The target was the thiol:disulfide interchange protein from Rhodobacter.

Target sequence: MLRLFVLYTALALCANAAPAADLSALKQGEMKKLAVFTEPLALPEIPFVDETGTRHRLADYRGKVVLLNLWATWCAPCRKEMPDIAALQAEIGGDDFTVLTVASSNRDTQAKVGAFFEKQGITQLPRMIDETERLPRALGVPGLPASFLIDRQGQIVAQLLGPADWSSPEAKAVIAALRAE

Starting minibinder sequence: GDFYYFDDDDSFFEELQNFFKRNFKGDKDKMKDYMKNNPFFRELLKNLKDMDPEQYEEFQKFLEDYYDDQ

Co-folded model of the target and the binder:
Amino acid sequence: MLRLFVLYTALALCANAAPAADLSALKQGEMKKLAVFTEPLALPEIPFVDETGTRHRLADYRGKVVLLNLWATWCAPCRKEMPDIAALQAEIGGDDFTVLTVASSNRDTQAKVGAFFEKQGITQLPRMIDETERLPRALGVPGLPASFLIDRQGQIVAQLLGPADWSSPEAKAVIAALRAE
Amino acid sequence: GDFYYFDDDDSFFEELQNFFKRNFKGDKDKMKDYMKNNPFFRELLKNLKDMDPEQYEEFQKFLEDYYDDQ
Repeated sequence: MLRLFVLYTALALCANAAPAADLSALKQGEMKKLAVFTEPLALPEIPFVDETGTRHRLADYRGKVVLLNLWATWCAPCRKEMPDIAALQAEIGGDDFTVLTVASSNRDTQAKVGAFFEKQGITQLPRMIDETERLPRALGVPGLPASFLIDRQGQIVAQLLGPADWSSPEAKAVIAALRAE
Repeated sequence: GDFYYFDDDDSFFEELQNFFKRNFKGDKDKMKDYMKNNPFFRELLKNLKDMDPEQYEEFQKFLEDYYDDQ
């Protein structure tokens, strides 16, 4: 279906609820399979827990662009992409962007997540667990890994199912576009 | 669990078909409820239709063929 240039300007007039039209132009290379939402979706209110036992919710990160990554220690493609996700966080993580890696599996424990991160030398990613697996159910995830881009207003604007090189220039370009808003 | 994809993009639709077979097992009503109640999956399909219409049509044919003879 042909998109009109006027449609993009109309989306800007509806601003805070609309997905960024710019993301569609950035779906290249490693980001080709990024599903850019035509209408942003709300955050689930599902808690997940860090290694100290502290509860977190996605809404706690409002004000930052977030890459949410749902994974599990038994998921081979999840493990394969994790070094790239760690590299991204190390390079661009800060006050306005963060990665949230949440192990969404009733078979994971802090010991298993910690052992994997220690073996890989990963120190910059959070050790979050959703033991009840409620996050992937609330997000309608058909499989792992599943990644979601969340804007500073706490709206989910895109998803990517399966692994990707999140340290790629294409991934950084998508994130930079969200950070510029 | 059953929440993972294989490594390469060539197997994506095969894995998606397997997800549907495993989770709904030919139950058309459960499959329809999933599609109806999953806005994330609907957004995925919208983008797929625009980006790779051939794969989209193949997936639609899979749904039709696998669930048509209830």

All structures and outcomes here were computed by structure prediction rather than measured, and real binding may differ.

Where Phe40Val/Asn47His was introduced, predicted affinity stayed about the same. In the binder's third helix, Val40 kept the phenylalanine's contacts with target Phe37, Leu139 and Gln159, but traded Leu41 and Ile156 for Phe148. His47 preserved the hydrogen bond to target Lys27, while its backbone partners changed from Val36 to Lys33 and Leu34. The starting design was retained.

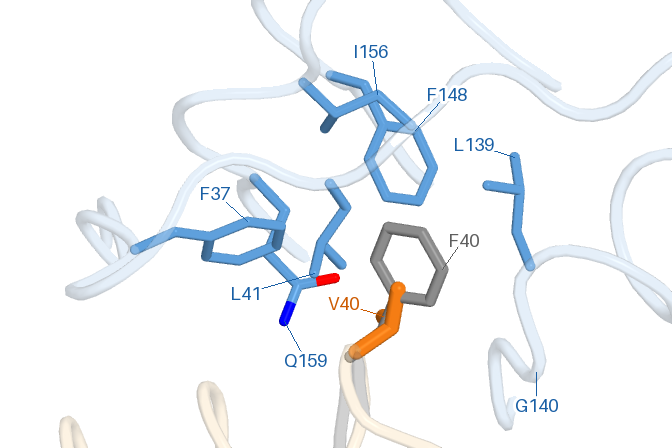
Phe40Val near target Phe37, Leu139 and Phe148, with the old side chain gray, the new one orange and target residues blue. These views use one predicted model apiece and draw its polar contacts as dashes; some don't hold up in repeat predictions, and the text doesn't count them.

Pro39Phe/Phe40Leu made the binder far less sticky in the prediction, and was dropped. Binder Pro39 had rested against target Leu41, with Phe40 in the neighboring hydrophobic patch, but the variant could not be placed reliably. Since position 40 had accepted both phenylalanine and valine, the proline's replacement was the likelier cause, though it was not tested alone.

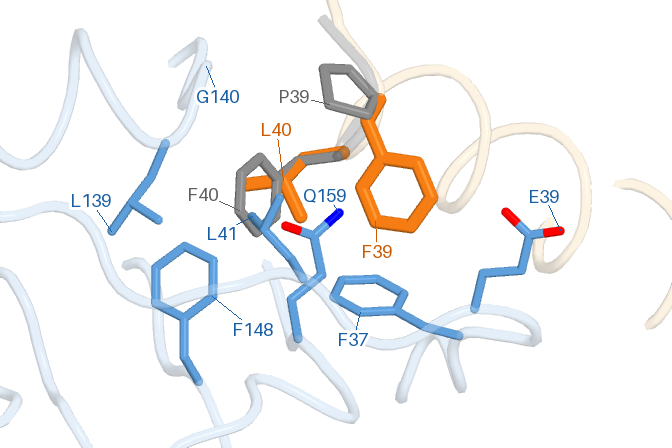
Pro39Phe/Phe40Leu near target Phe37, Leu41 and Leu139.

With Tyr4Leu/Tyr5Pro, the binder was expected to hold more tightly, and this candidate became the best design so far. Both tyrosines, in the N-terminal loop, had only grazed the target. Leu4 now formed a backbone hydrogen bond with target Leu144, and Pro5 settled against target Pro77. Smaller nonpolar side chains may have let the loop lie closer.

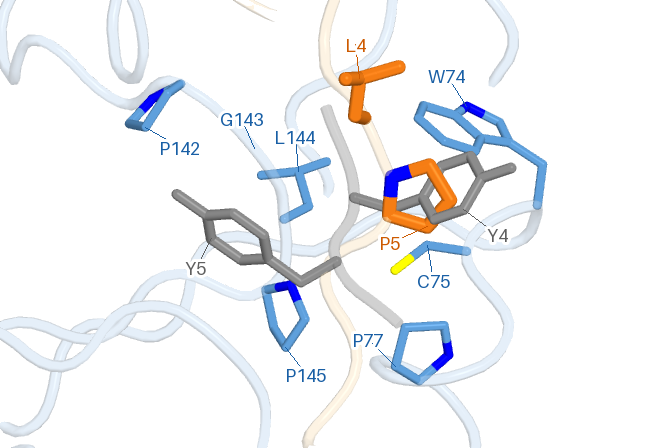
Tyr4Leu/Tyr5Pro beside target Pro77 and Leu144.

Per the model, binding after Phe6Val/Asn47His moved upward again, and both edits were kept. Binder Val6 retained the backbone bond to target Leu144 and exchanged Pro142 for side-chain contacts with Leu144 and Gly162. Valine favors an extended backbone, which may have suited this pairing. His47 added contacts with target Lys33 and Leu34, and binder Pro5 reached target Trp74. Neither edit could be credited separately.

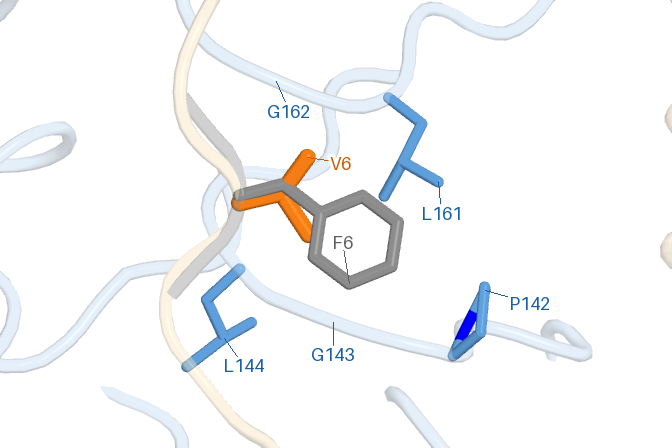
Phe6Val among target Pro142, Leu144, Leu161 and Gly162.

In the Phe3Val/Leu44Ala variant, the modelled association was much weaker than in the best design so far. Binder Phe3 had covered target Glu133, Pro136, Arg137, Val141 and Leu144, whereas valine lay against Pro142 through Leu144. In the third helix, Leu44 had touched target Pro142 and Gln159, but alanine hardly reached the surface. Lost nonpolar contact at either site could explain the decline, and both edits were discarded.

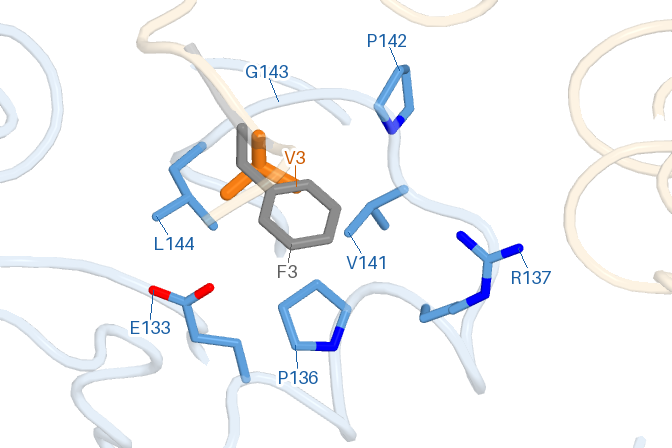
Phe3Val with target Pro136, Arg137, Pro142 and Leu144.

For Lys46Asp, the predicted verdict was strongly unfavorable, so lysine stayed. This third-helix residue had hydrogen-bonded to target Thr38, and without it no dependable binding arrangement emerged. Aspartate is shorter and oppositely charged, so it may have failed to reach Thr38 or been repelled by the adjacent target Glu39.

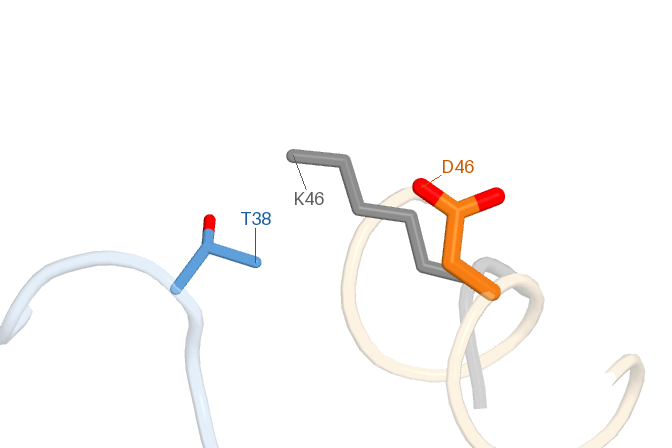
Lys46Asp near target Thr38, with the variant laid onto the earlier design's pose.

Where Val6Leu/Glu43Asp was made, expected affinity fell sharply, and neither edit was kept. Binder Val6 had fitted between target Leu144 and Leu161, while Glu43 had touched target Phe37 and hydrogen-bonded to Thr38. The variant's placement was too uncertain to interpret. Aspartate may have been too short for those bonds, and bulk alone seemed a poor explanation at position 6, which had once held phenylalanine.

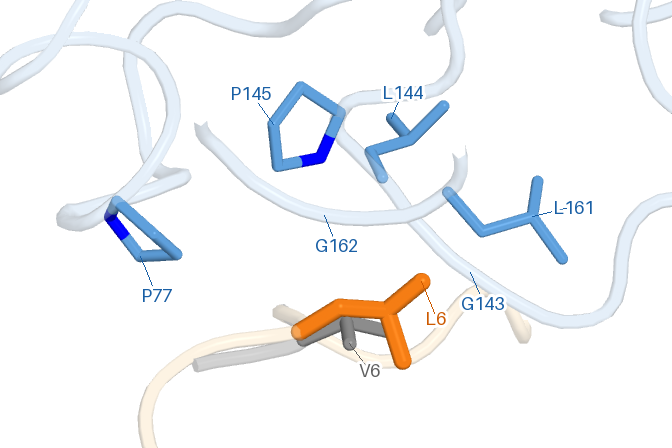
Val6Leu near target Gly143, Leu144 and Leu161.

Phe19Met/Asn38Trp left the binder much less sticky in the model and was set aside. Phe19, in the first helix, had lain against target Pro142, and the binder's loop residue Asn38 had skimmed target Arg137 through Gly140. No trustworthy complex was obtained. Losing an aromatic face against proline and crowding the loop with tryptophan were both plausible causes.

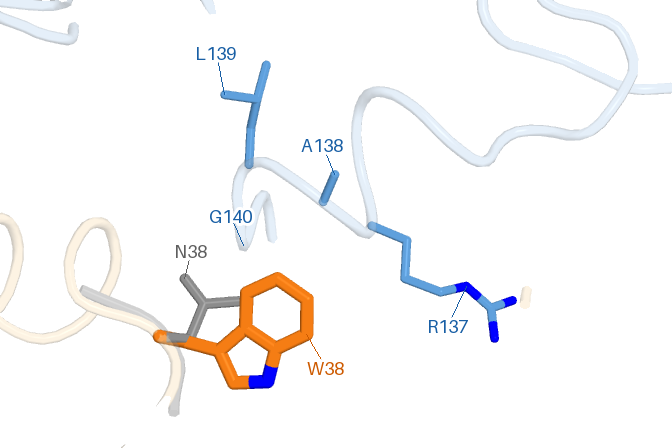
Asn38Trp beside target Arg137, Leu139 and Gly140.

Asp2Gln/Pro5Trp was predicted to bind more loosely than the best design so far and was not adopted. Glutamine removed the binder's salt bridge to target Arg137, along with a like-charge encounter with Glu133. Trp5 left the proline's site at target Trp74, Cys75 and Pro77 for Pro142, Leu161 and Gly162, and bonded to the Leu144 backbone. Binder Phe3 and Leu44 also lost contacts, suggesting that the rearrangement cost more than it supplied.

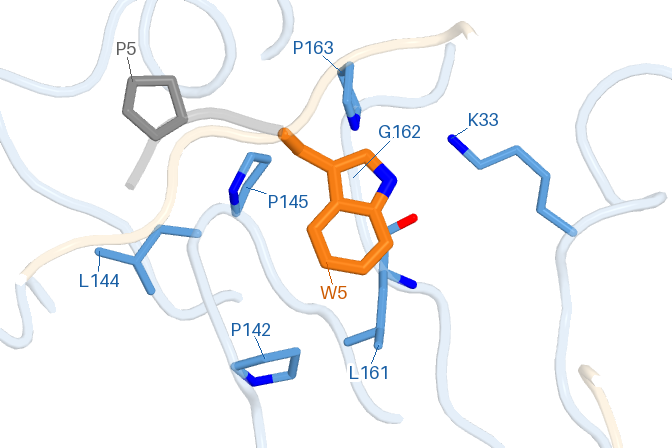
Pro5Trp near target Pro142, Leu144 and Leu161, with the old binder laid onto the new pose.

According to the model, Phe3Glu/Asp7Phe moved binding upward, giving a new best design so far with a shifted pose. Binder Glu3 left the patch around target Pro136 to lie on Trp74 and form a salt bridge with Arg107, while Leu4 took over Pro136. Asp7 had scarcely met the target, but Phe7 contacted Pro142, Gly143 and Leu161 and bonded to the Leu144 backbone, as did Pro5. The loop had apparently slid by one residue, matching charge to charge and an aromatic ring to a nonpolar surface, though the edits' shares were unknown.

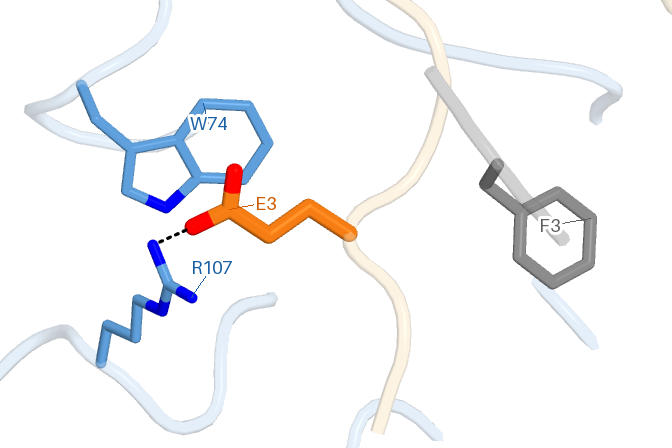
Phe3Glu with target Trp74 and Arg107, with the old binder laid onto the new pose.

In the Phe40Val variant, the computed interaction was stronger, and the edit was carried forward. Binder Val40 gave up target Leu41 and Ile156 but kept Phe37, Leu139, Phe148 and the backbone hydrogen bond to Gln159. Lost contacts do not explain a gain, though a compact side chain may have seated the helix better. The same edit had brought no benefit alongside Asn47His in the starting design, so its value probably depended on context.

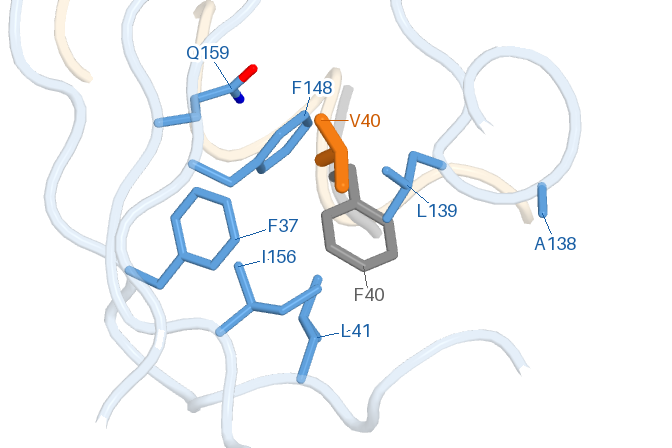
Phe40Val among target Phe37, Leu139, Phe148 and Gln159.

For Glu15Val/Met51Glu, the predicted verdict was neutral, and the best design so far stood. Position 15, in the first helix, had no lasting target contact with either residue. Binder residue 51 exchanged packing against target Lys33 for a salt bridge with Lys27, while Leu44 lost target Leu161 and His47 lost Val36. These gains and losses may have cancelled.

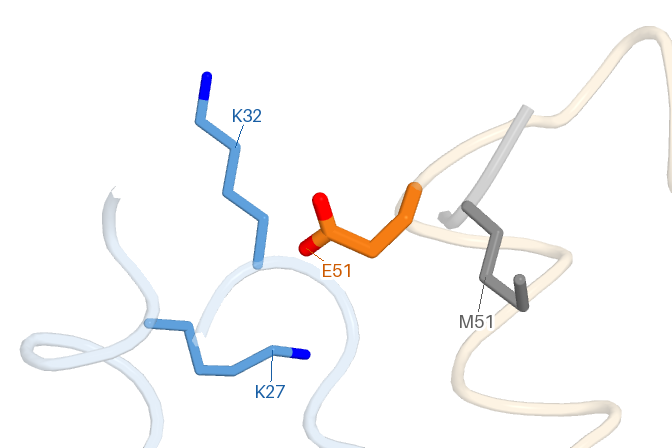
Met51Glu near target Lys27 and Lys32, with the old binder laid onto the new pose.

Where Pro39Lys was introduced, modelled affinity slipped, and proline was retained. Lysine still touched target Leu41, but binder Asp8 lost target Pro77, Leu44 lost Leu161, and His47 switched its backbone partner from Val36 to Lys33. Proline suits the start of a helix, and its rigidity may have helped position the third helix.

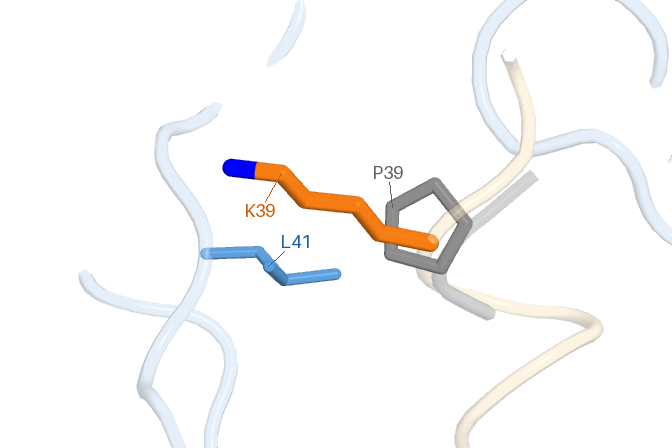
Pro39Lys beside target Leu41.

Lys30Ala/Pro39Lys also made the binder less sticky in the prediction and was dropped. Position 30, in the second helix, stayed clear of the target before and after. Binder Lys39 now touched target Glu39 as well as Leu41, yet the losses at Pro77, Leu161 and Val36 recurred. Given the preceding candidate, removing the proline probably accounted for the decline.

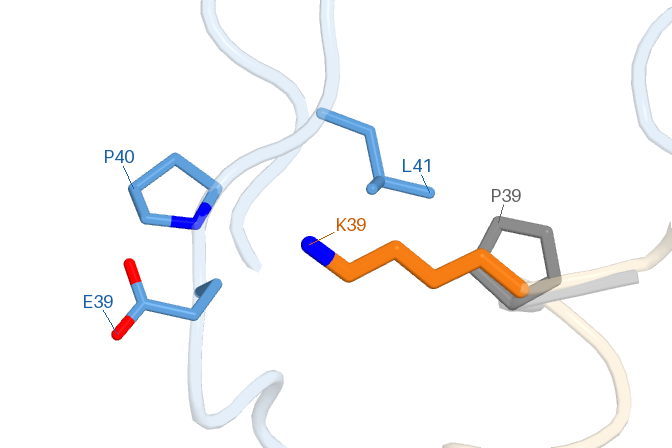
Pro39Lys beside target Glu39 and Leu41.

With Lys32Arg, expected binding was on par with the best design so far, and the edit was not kept. Neither side chain at this second-helix position engaged the target consistently, and the charge was unchanged, so little effect was unsurprising.

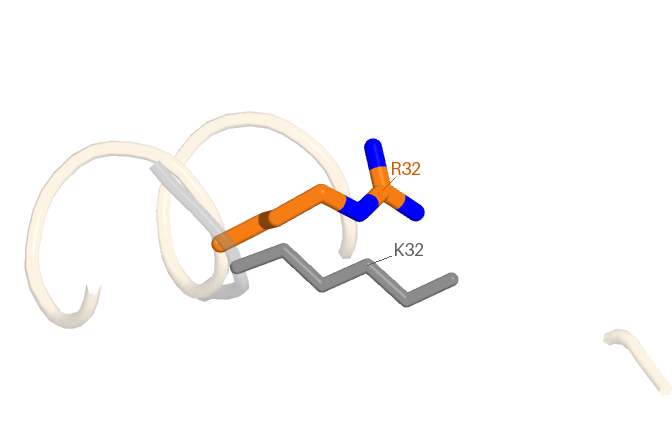
Lys32Arg, with no target residue close enough to be drawn.

The best design overall was the candidate that added Phe40Val alone, and it carried Phe3Glu/Tyr4Leu/Tyr5Pro/Phe6Val/Asp7Phe/Phe40Val/Asn47His. It was predicted to bind far better than the starting design, with a confidently modelled interface.

Final sequence: GDELPVFDDDSFFEELQNFFKRNFKGDKDKMKDYMKNNPVFRELLKHLKDMDPEQYEEFQKFLEDYYDDQ

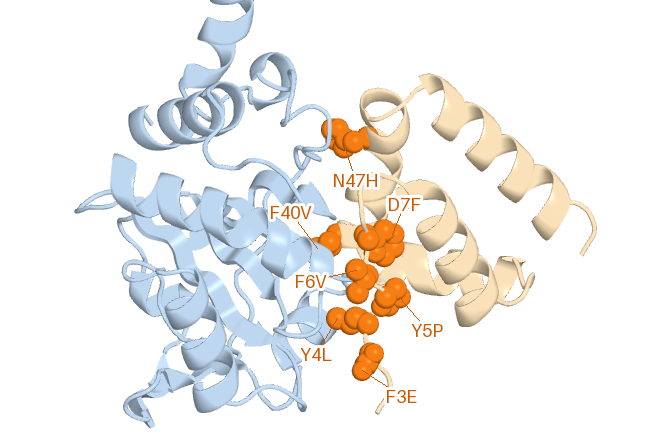
The final complex, with the target pale blue, the binder pale orange and side chains that differ from the start as orange spheres.

The predictions favored an N-terminal binder loop that paired with the backbone of target Leu144 through positions 5 and 7. Around that pairing, they favored an acid at 3 for target Arg107, a nonpolar residue at 4 for Pro136, proline at 5, a compact nonpolar residue at 6 for Trp74, Cys75 and Pro77, and an aromatic at 7 for Pro142 and Leu161. Binder Phe19 and Phe41 also covered target Pro142.

Along the third helix, the favored design had proline at 39, valine at 40 for target Phe37, Leu139 and Phe148, glutamate at 43 for the Thr38 backbone, and leucine at 44 for Leu161. Binder His47 and Asp50 supplied polar partners for target Lys27, as Asp9 did for Lys33.

The clearest edits to avoid were Lys46Asp and replacement of Pro39. Shortening residues 43 or 44, placing tryptophan at 5 or 38, and replacing Phe19 were also suspect, although each was tested only in combination. Edits away from the interface brought no evident predicted benefit.